User: The target is a bacterial TIGR04076 family protein.

Target sequence: MKKCKITVLKKTLDEELAKEYGVEGLTACPMHRAGEVFYADYAKPEGLCDEAWKAIYQYVFALSHGAKDGLFYYGDWIRKPGVAICSCNDGLRPVIFKIEATDEESKIDYDPVE

Starting minibinder: GRREILRYINRLVEIARARGFSENQVEYLRSLRYHVRDLEIDMIIDQLEMFDRVFGPEIRADPDVYNEEFFRVHEEALALLRRLQ

In silico complex, binder last:
Amino acid sequence: MKKCKITVLKKTLDEELAKEYGVEGLTACPMHRAGEVFYADYAKPEGLCDEAWKAIYQYVFALSHGAKDGLFYYGDWIRKPGVAICSCNDGLRPVIFKIEATDEESKIDYDPVE
Amino acid sequence: GRREILRYINRLVEIARARGFSENQVEYLRSLRYHVRDLEIDMIIDQLEMFDRVFGPEIRADPDVYNEEFFRVHEEALALLRRLQ
């Protein structure tokens, strides 16, 4: 199993939706910065937002096991195979992530003790 | 409970190894055990569905690897998990 690299590509703020539904003075997400990088496999890397992890972990899991295509239910709309472009689940100011497998092996032991 | 879910996952791994699924495919199935410890049922469902979507086409297309029982067990595991939600 390969570790995945998670890159924060950008932070967003939908101004129209934020005006209608957001609290006054809502800003782009304070949890992350563009260019921030994390390395993960099954465990959420330290410093990554918990809500973002919930939204993206399935792609980390699949990519760490060599997935190239089929990452999304409705088709393969990412140009390069083996890359996921995802967001956290914030509908007003989603953070945008790139996820791709690395050449580094994961060291997590998965043998169950029953 | 956990024991039933784990039996299905272990059975999938067993068939996958016997049929010569790739190391990545076998490890994917073994790794589902991580989510059983905390009864993360919706995560296990998501990953089983992902397995079929990502790897299912190549497995079904390869007569040396394809196994009808594997996909029957896979469907049974999903049915169990959906009942437990």

Model: All structures and outcomes here are computed predictions, not measurements, and real binding may differ.

User: Which binds more tightly, the Met50Thr mutant or the starting design?

Model: The starting design is predicted to, so it stays as the working design. Met50, on the binder's third helix, rests against the target's Gln58, Tyr59, Ala62 and Leu71. With threonine, no reliable bound arrangement emerges. A short, polar side chain probably cannot fill the space that methionine occupies.

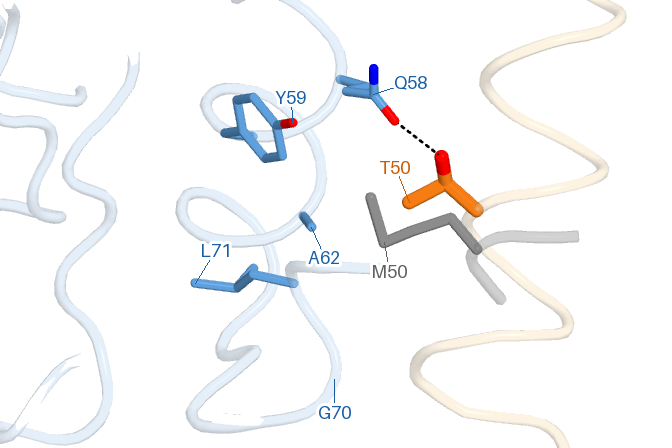
Met50Thr, with the old side chain in gray, the new one in orange, and target Gln58, Tyr59, Ala62 and Leu71 in blue. Throughout, dashed lines are the polar contacts of just the one model drawn; the description keeps to bonds found in a majority of the models.

User: Does Arg37Gly make binding tighter or looser?

Model: Neither; predicted binding is about the same, and Arg37 stays. This residue on the binder's second helix only grazes target Pro112, and glycine only grazes Val113, so there seems little to lose.

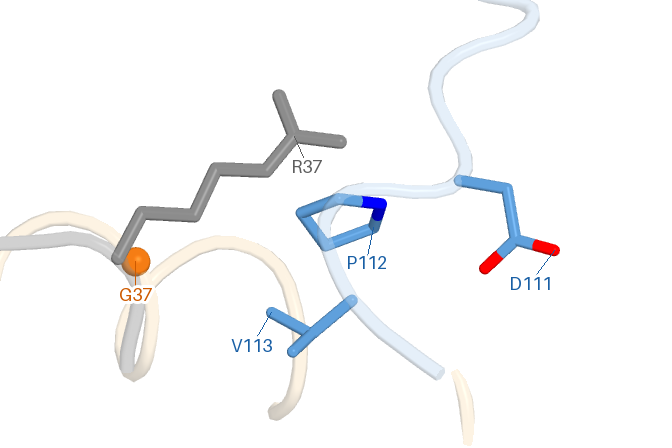
Arg37Gly beside target Asp111, Pro112 and Val113.

User: Would the Arg53Gln mutant outcompete the working design?

Model: Yes, it is expected to, and it becomes the working design. From the third helix, both side chains hydrogen-bond to the backbone of target Gly70 and Leu71 and lie against Tyr73. Binder residues 53 and 54 stop packing against Gly70, and Met50 against Leu71, while binder Asp46 gains contact with target Tyr57. A shorter, neutral hydrogen-bond donor may suit this target loop better.

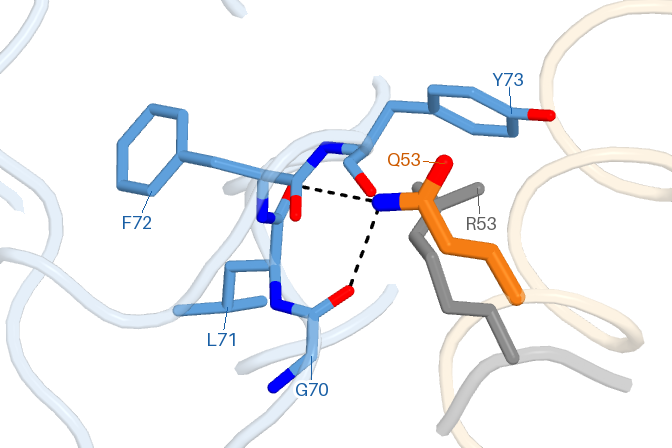
Arg53Gln with target Gly70, Leu71, Phe72 and Tyr73.

User: Is Gln47Leu/Phe55Trp likely to harm binding?

Model: No, a large gain is predicted, and both replacements in the third helix are carried forward. Gln47 meets only target Phe61, whereas leucine also reaches Tyr57 and Gln58. Phe55 just brushes target His65 and Ala67, whereas the larger tryptophan settles against both. A backbone hydrogen bond between binder Asp42 and target Tyr57 is lost. Fuller nonpolar packing plausibly explains the gain, though neither replacement can be credited alone.

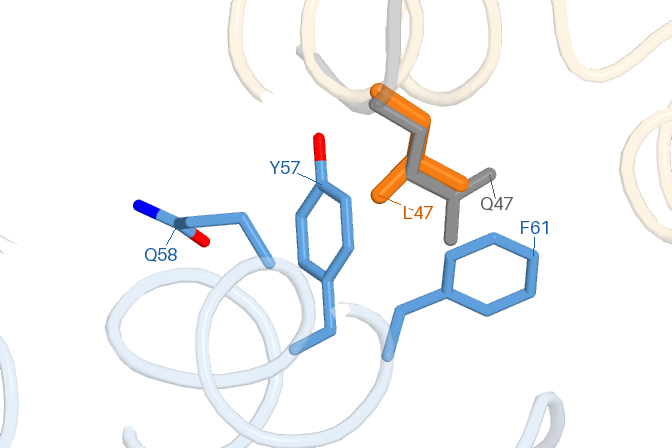
Gln47Leu with target Tyr57, Gln58 and Phe61.

User: Could Val54Ser boost affinity for the target?

Model: No, predicted affinity falls sharply, so Val54 stays. This valine in the third helix sits loosely among target Ala62, Ala67, Asp69 and Gly70. Serine hydrogen-bonds to the Asp69 backbone. Elsewhere, target Tyr57 trades its packing and hydrogen bond with binder Asp46 for the same with His35, and binder Tyr34 loses target Ile108. The new bond may not repay the loss of nonpolar cover and these wider shifts.

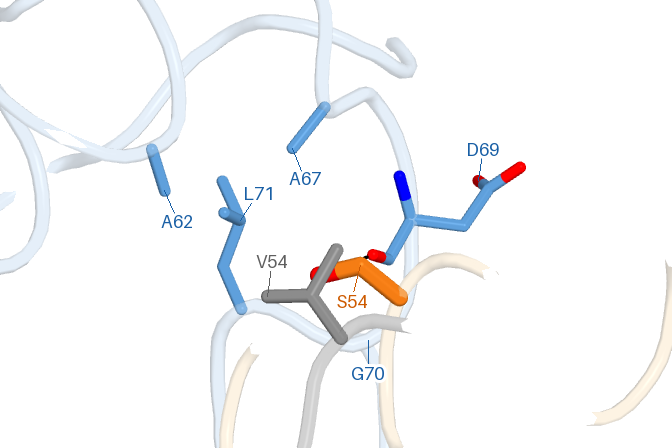
Val54Ser among target Ala62, Ala67, Asp69 and Gly70.

User: Compare His35Tyr with the working design: which binds more tightly?

Model: Neither; they look equivalent in the predictions, and His35 is kept. On the second helix, either ring lies against target Tyr42 and hydrogen-bonds to its backbone. Tyrosine also reaches target Phe61, with no evident benefit.

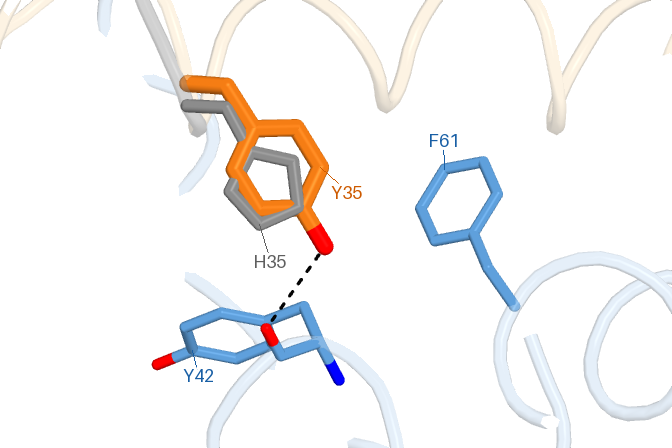
His35Tyr beside target Tyr42 and Phe61.

User: Does the His35Val mutant bind more tightly or more loosely?

Model: It is modelled to bind about as well, so histidine again stays. Valine still touches target Tyr42 but loses the hydrogen bond. Binder Tyr34 parts from Tyr42, and Asp46 from target Tyr57. In exchange, binder Ser31 and Leu39 pack against target His65 and Tyr57 respectively, and binder Glu40 forms a salt bridge with target Lys54. These changes may cancel out.

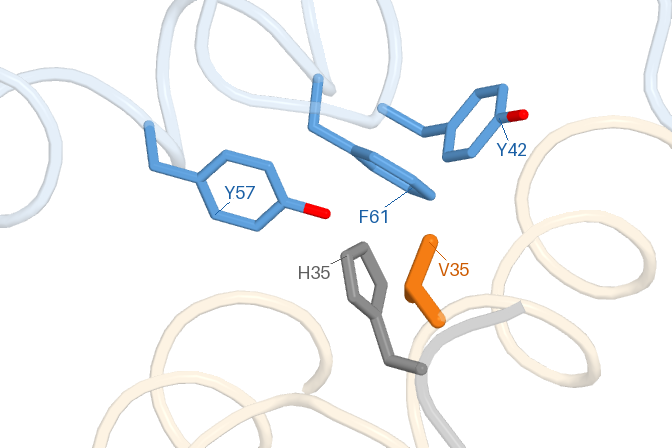
His35Val with target Tyr42, Tyr57 and Phe61.

User: Would Leu47Thr outcompete the working design for the target?

Model: No, it is predicted to lose by a wide margin, and Leu47 remains. Leucine spans target Tyr57, Gln58 and Phe61, while threonine keeps only Phe61. Binder Asp46 shifts its packing from Tyr57 to Gln58, and binder His35 picks up Phe61. Threonine is probably too short and polar for this largely aromatic face of the target helix.

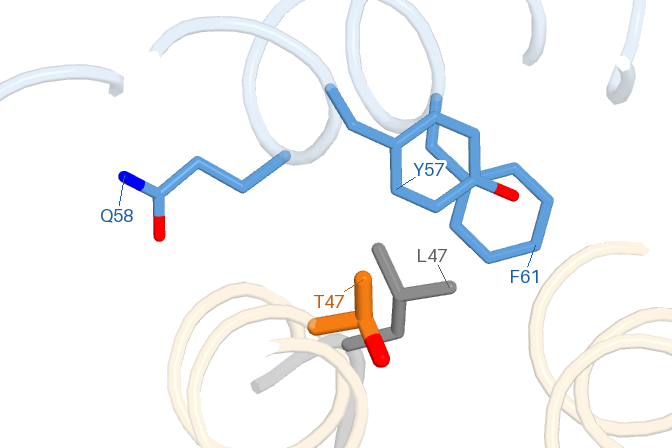
Leu47Thr facing target Tyr57, Gln58 and Phe61.

User: Is Glu27Leu/Leu47Phe likely to be harmful?

Model: Yes, computed binding is far weaker, and neither replacement is kept. On the second helix, Leu27 retains glutamate's contact with target His65 and adds Tyr110. Phe47 meets the same three target residues as leucine. The contacts do not explain the drop, and this pair alone cannot show which replacement causes it.

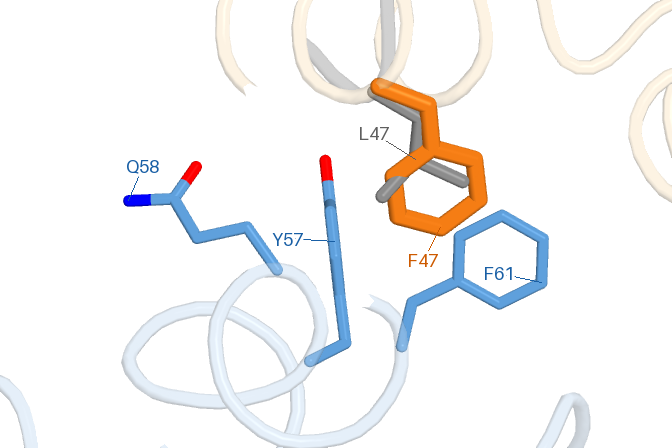
Leu47Phe, one of the two replacements, with target Tyr57, Gln58 and Phe61.

User: Could Glu27Thr strengthen binding?

Model: No, it is expected to reduce binding, so Glu27 stays. Like leucine, threonine keeps target His65 and adds Tyr110, so touching more residues is not enough. Glutamate's charge or reach may matter near His65, though the contacts do not establish that.

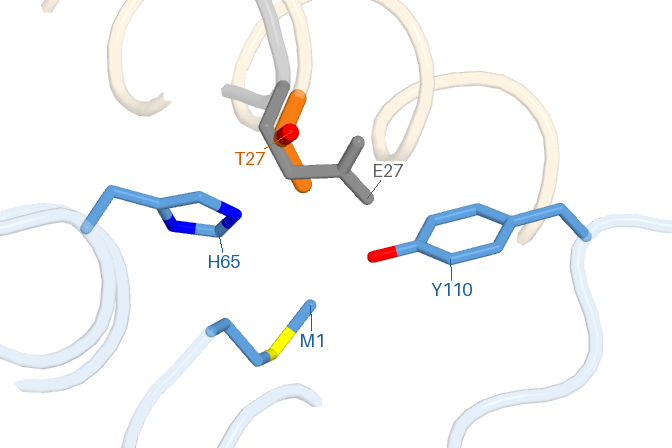
Glu27Thr near target Met1, His65 and Tyr110.

User: Which holds the target more tightly, Leu32Phe or the working design?

Model: The working design does in the predictions, and it is retained. Leu32, on the second helix, rests on target Phe61, but phenylalanine finds no lasting target contact. Binder Tyr28 loses target Ala62, and binder Ser31 loses its hydrogen bond to target His65, although Ser31 and His35 gain contacts with target Tyr42 and Phe61 respectively. The bulkier ring probably fits poorly and disturbs its neighbors.

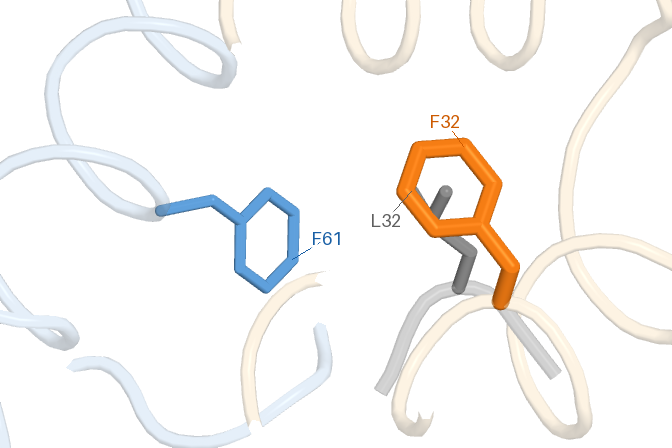
Leu32Phe beside target Phe61.

User: Is binding tighter or looser with Arg30Lys?

Model: Neither; it is predicted to stay level, and Arg30 is kept. In this design, neither positive side chain makes a stable target contact from its place on the second helix, which may be why they are interchangeable. Binder Glu27 loses its packing against target His65 at no apparent cost.

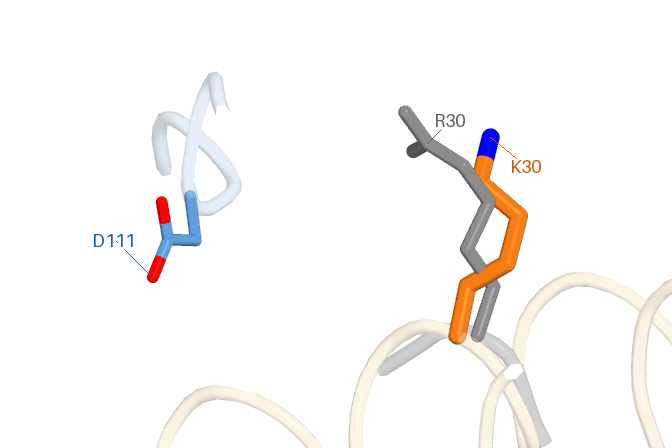
Arg30Lys with target Asp111.

User: Would Leu47Phe on its own outcompete the working design?

Model: No, it is expected to lose, so leucine stays. Both residues contact target Tyr57, Gln58 and Phe61, so the difference may lie in shape, with a rigid ring fitting less comfortably. The loss is smaller than with Glu27Leu/Leu47Phe, suggesting that Glu27Leu adds a cost in that pair.

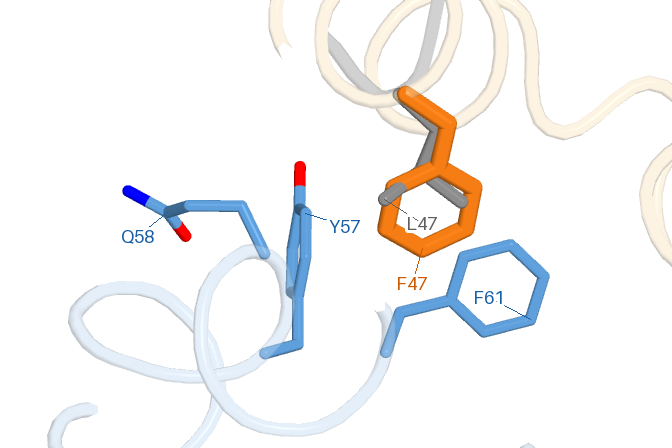
Leu47Phe facing target Tyr57, Gln58 and Phe61.

User: Is Asn24Asp/Gln53Arg likely to hurt binding?

Model: Yes, weaker binding is predicted, and the pair is not adopted. On the second helix, Asp24 lies against target His65 just as asparagine does. Arg53 keeps the hydrogen bonds to the backbone of target Gly70 and Leu71, still touches Tyr73, and regains packing against Gly70. The result agrees with the earlier preference for Gln53, but leaves the effect of Asp24 unknown.

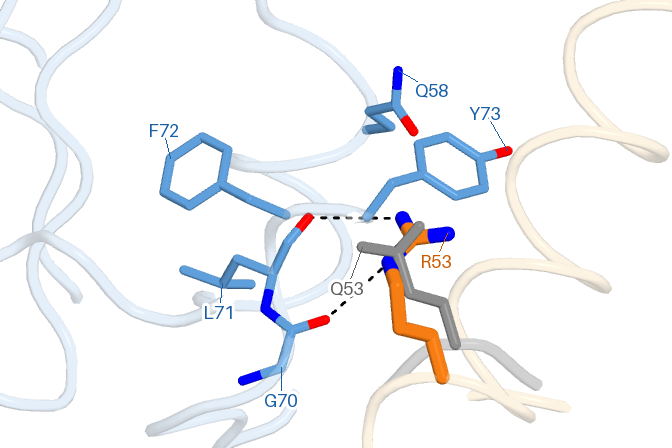
Gln53Arg with target Gln58, Gly70, Leu71, Phe72 and Tyr73.

User: Could Met43Glu raise affinity?

Model: No, modelled affinity drops, and Met43 remains. Either side chain reaches target Tyr57 from the third helix, but with glutamate, binder Tyr28 loses target Ala62. A carboxylate is costly to shield from water and is probably a poorer partner for the aromatic ring than methionine.

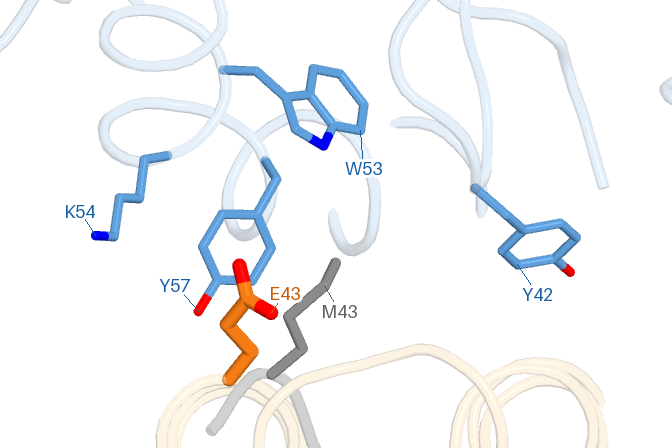
Met43Glu near target Tyr42, Trp53, Lys54 and Tyr57.

User: Between Tyr34Ser and the working design, which binds more tightly?

Model: The working design, by a large predicted margin, so Tyr34 stays. From the second helix, this tyrosine touches target Met1, Tyr42, Ile108, Tyr110 and Pro112. Serine retains only Tyr42, through packing and a backbone hydrogen bond. Binder His35 gains target Phe61, and binder Glu40 forms a salt bridge with target Lys54, but these apparently cannot replace a ring that spans several loop segments.

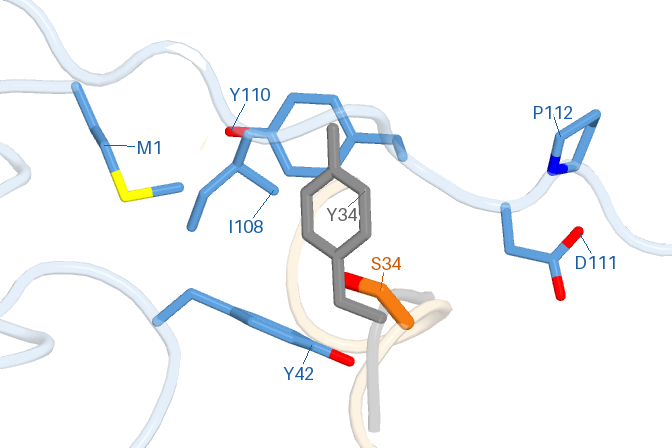
Tyr34Ser among target Met1, Tyr42, Ile108, Tyr110 and Pro112.

User: Does the Ser31Asn mutant bind more tightly or more loosely than the working design?

Model: More tightly, according to the predictions, and it becomes the working design. On the second helix, asparagine preserves serine's contact with target Phe61 and its hydrogen bond to His65, and also reaches target Met1. Its extra length probably adds packing without giving up the polar interaction.

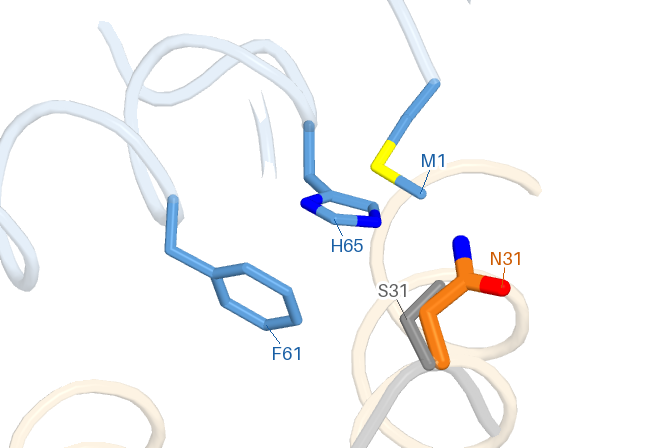
Ser31Asn with target Met1, Phe61 and His65.

User: Which design comes out best overall?

Model: The one carrying Ser31Asn/Gln47Leu/Arg53Gln/Phe55Trp. It is predicted to bind far better than the starting design, and its interface is modelled with confidence.

Final sequence: GRREILRYINRLVEIARARGFSENQVEYLRNLRYHVRDLEIDMIIDLLEMFDQVWGPEIRADPDVYNEEFFRVHEEALALLRRLQ

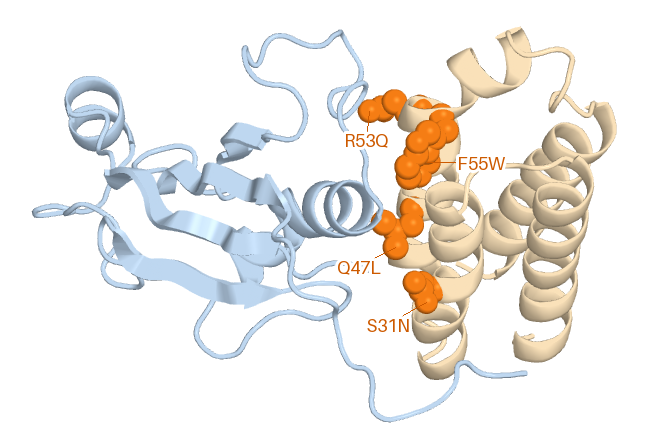
The whole final complex, with the target in pale blue, the binder in pale orange, and side chains that differ from the start as orange spheres.

User: What does this target want from a binder?

Model: The predictions favor well-fitted nonpolar side chains along the target's surface from Tyr57 to Ala67. The binder supplies Leu32, Met43, Leu47, Met50 and Val54, together with the rings of Tyr28 and Trp55. Leucine beats both threonine and phenylalanine at position 47. Trp55 is supported only as part of a pair, and Tyr28 only by its contacts.

Around that core, the predictions favor a large aromatic residue at binder position 34 to span target Tyr42, Ile108 and Tyr110. They also favor neutral amides for hydrogen bonding: Asn31 for target His65, and Gln53 for the backbone of target Gly70 and Leu71. Glutamate is the preferred residue of those tried at binder position 27, while positions 30, 35 and 37 tolerate the replacements examined.

The binder changes to avoid, by these predictions, are small polar residues at 34, 47, 50 or 54, phenylalanine at 32 or 47, and a negative charge at 43. An added contact or hydrogen bond is not in itself a sign of better predicted binding, especially when it comes at the expense of nonpolar packing.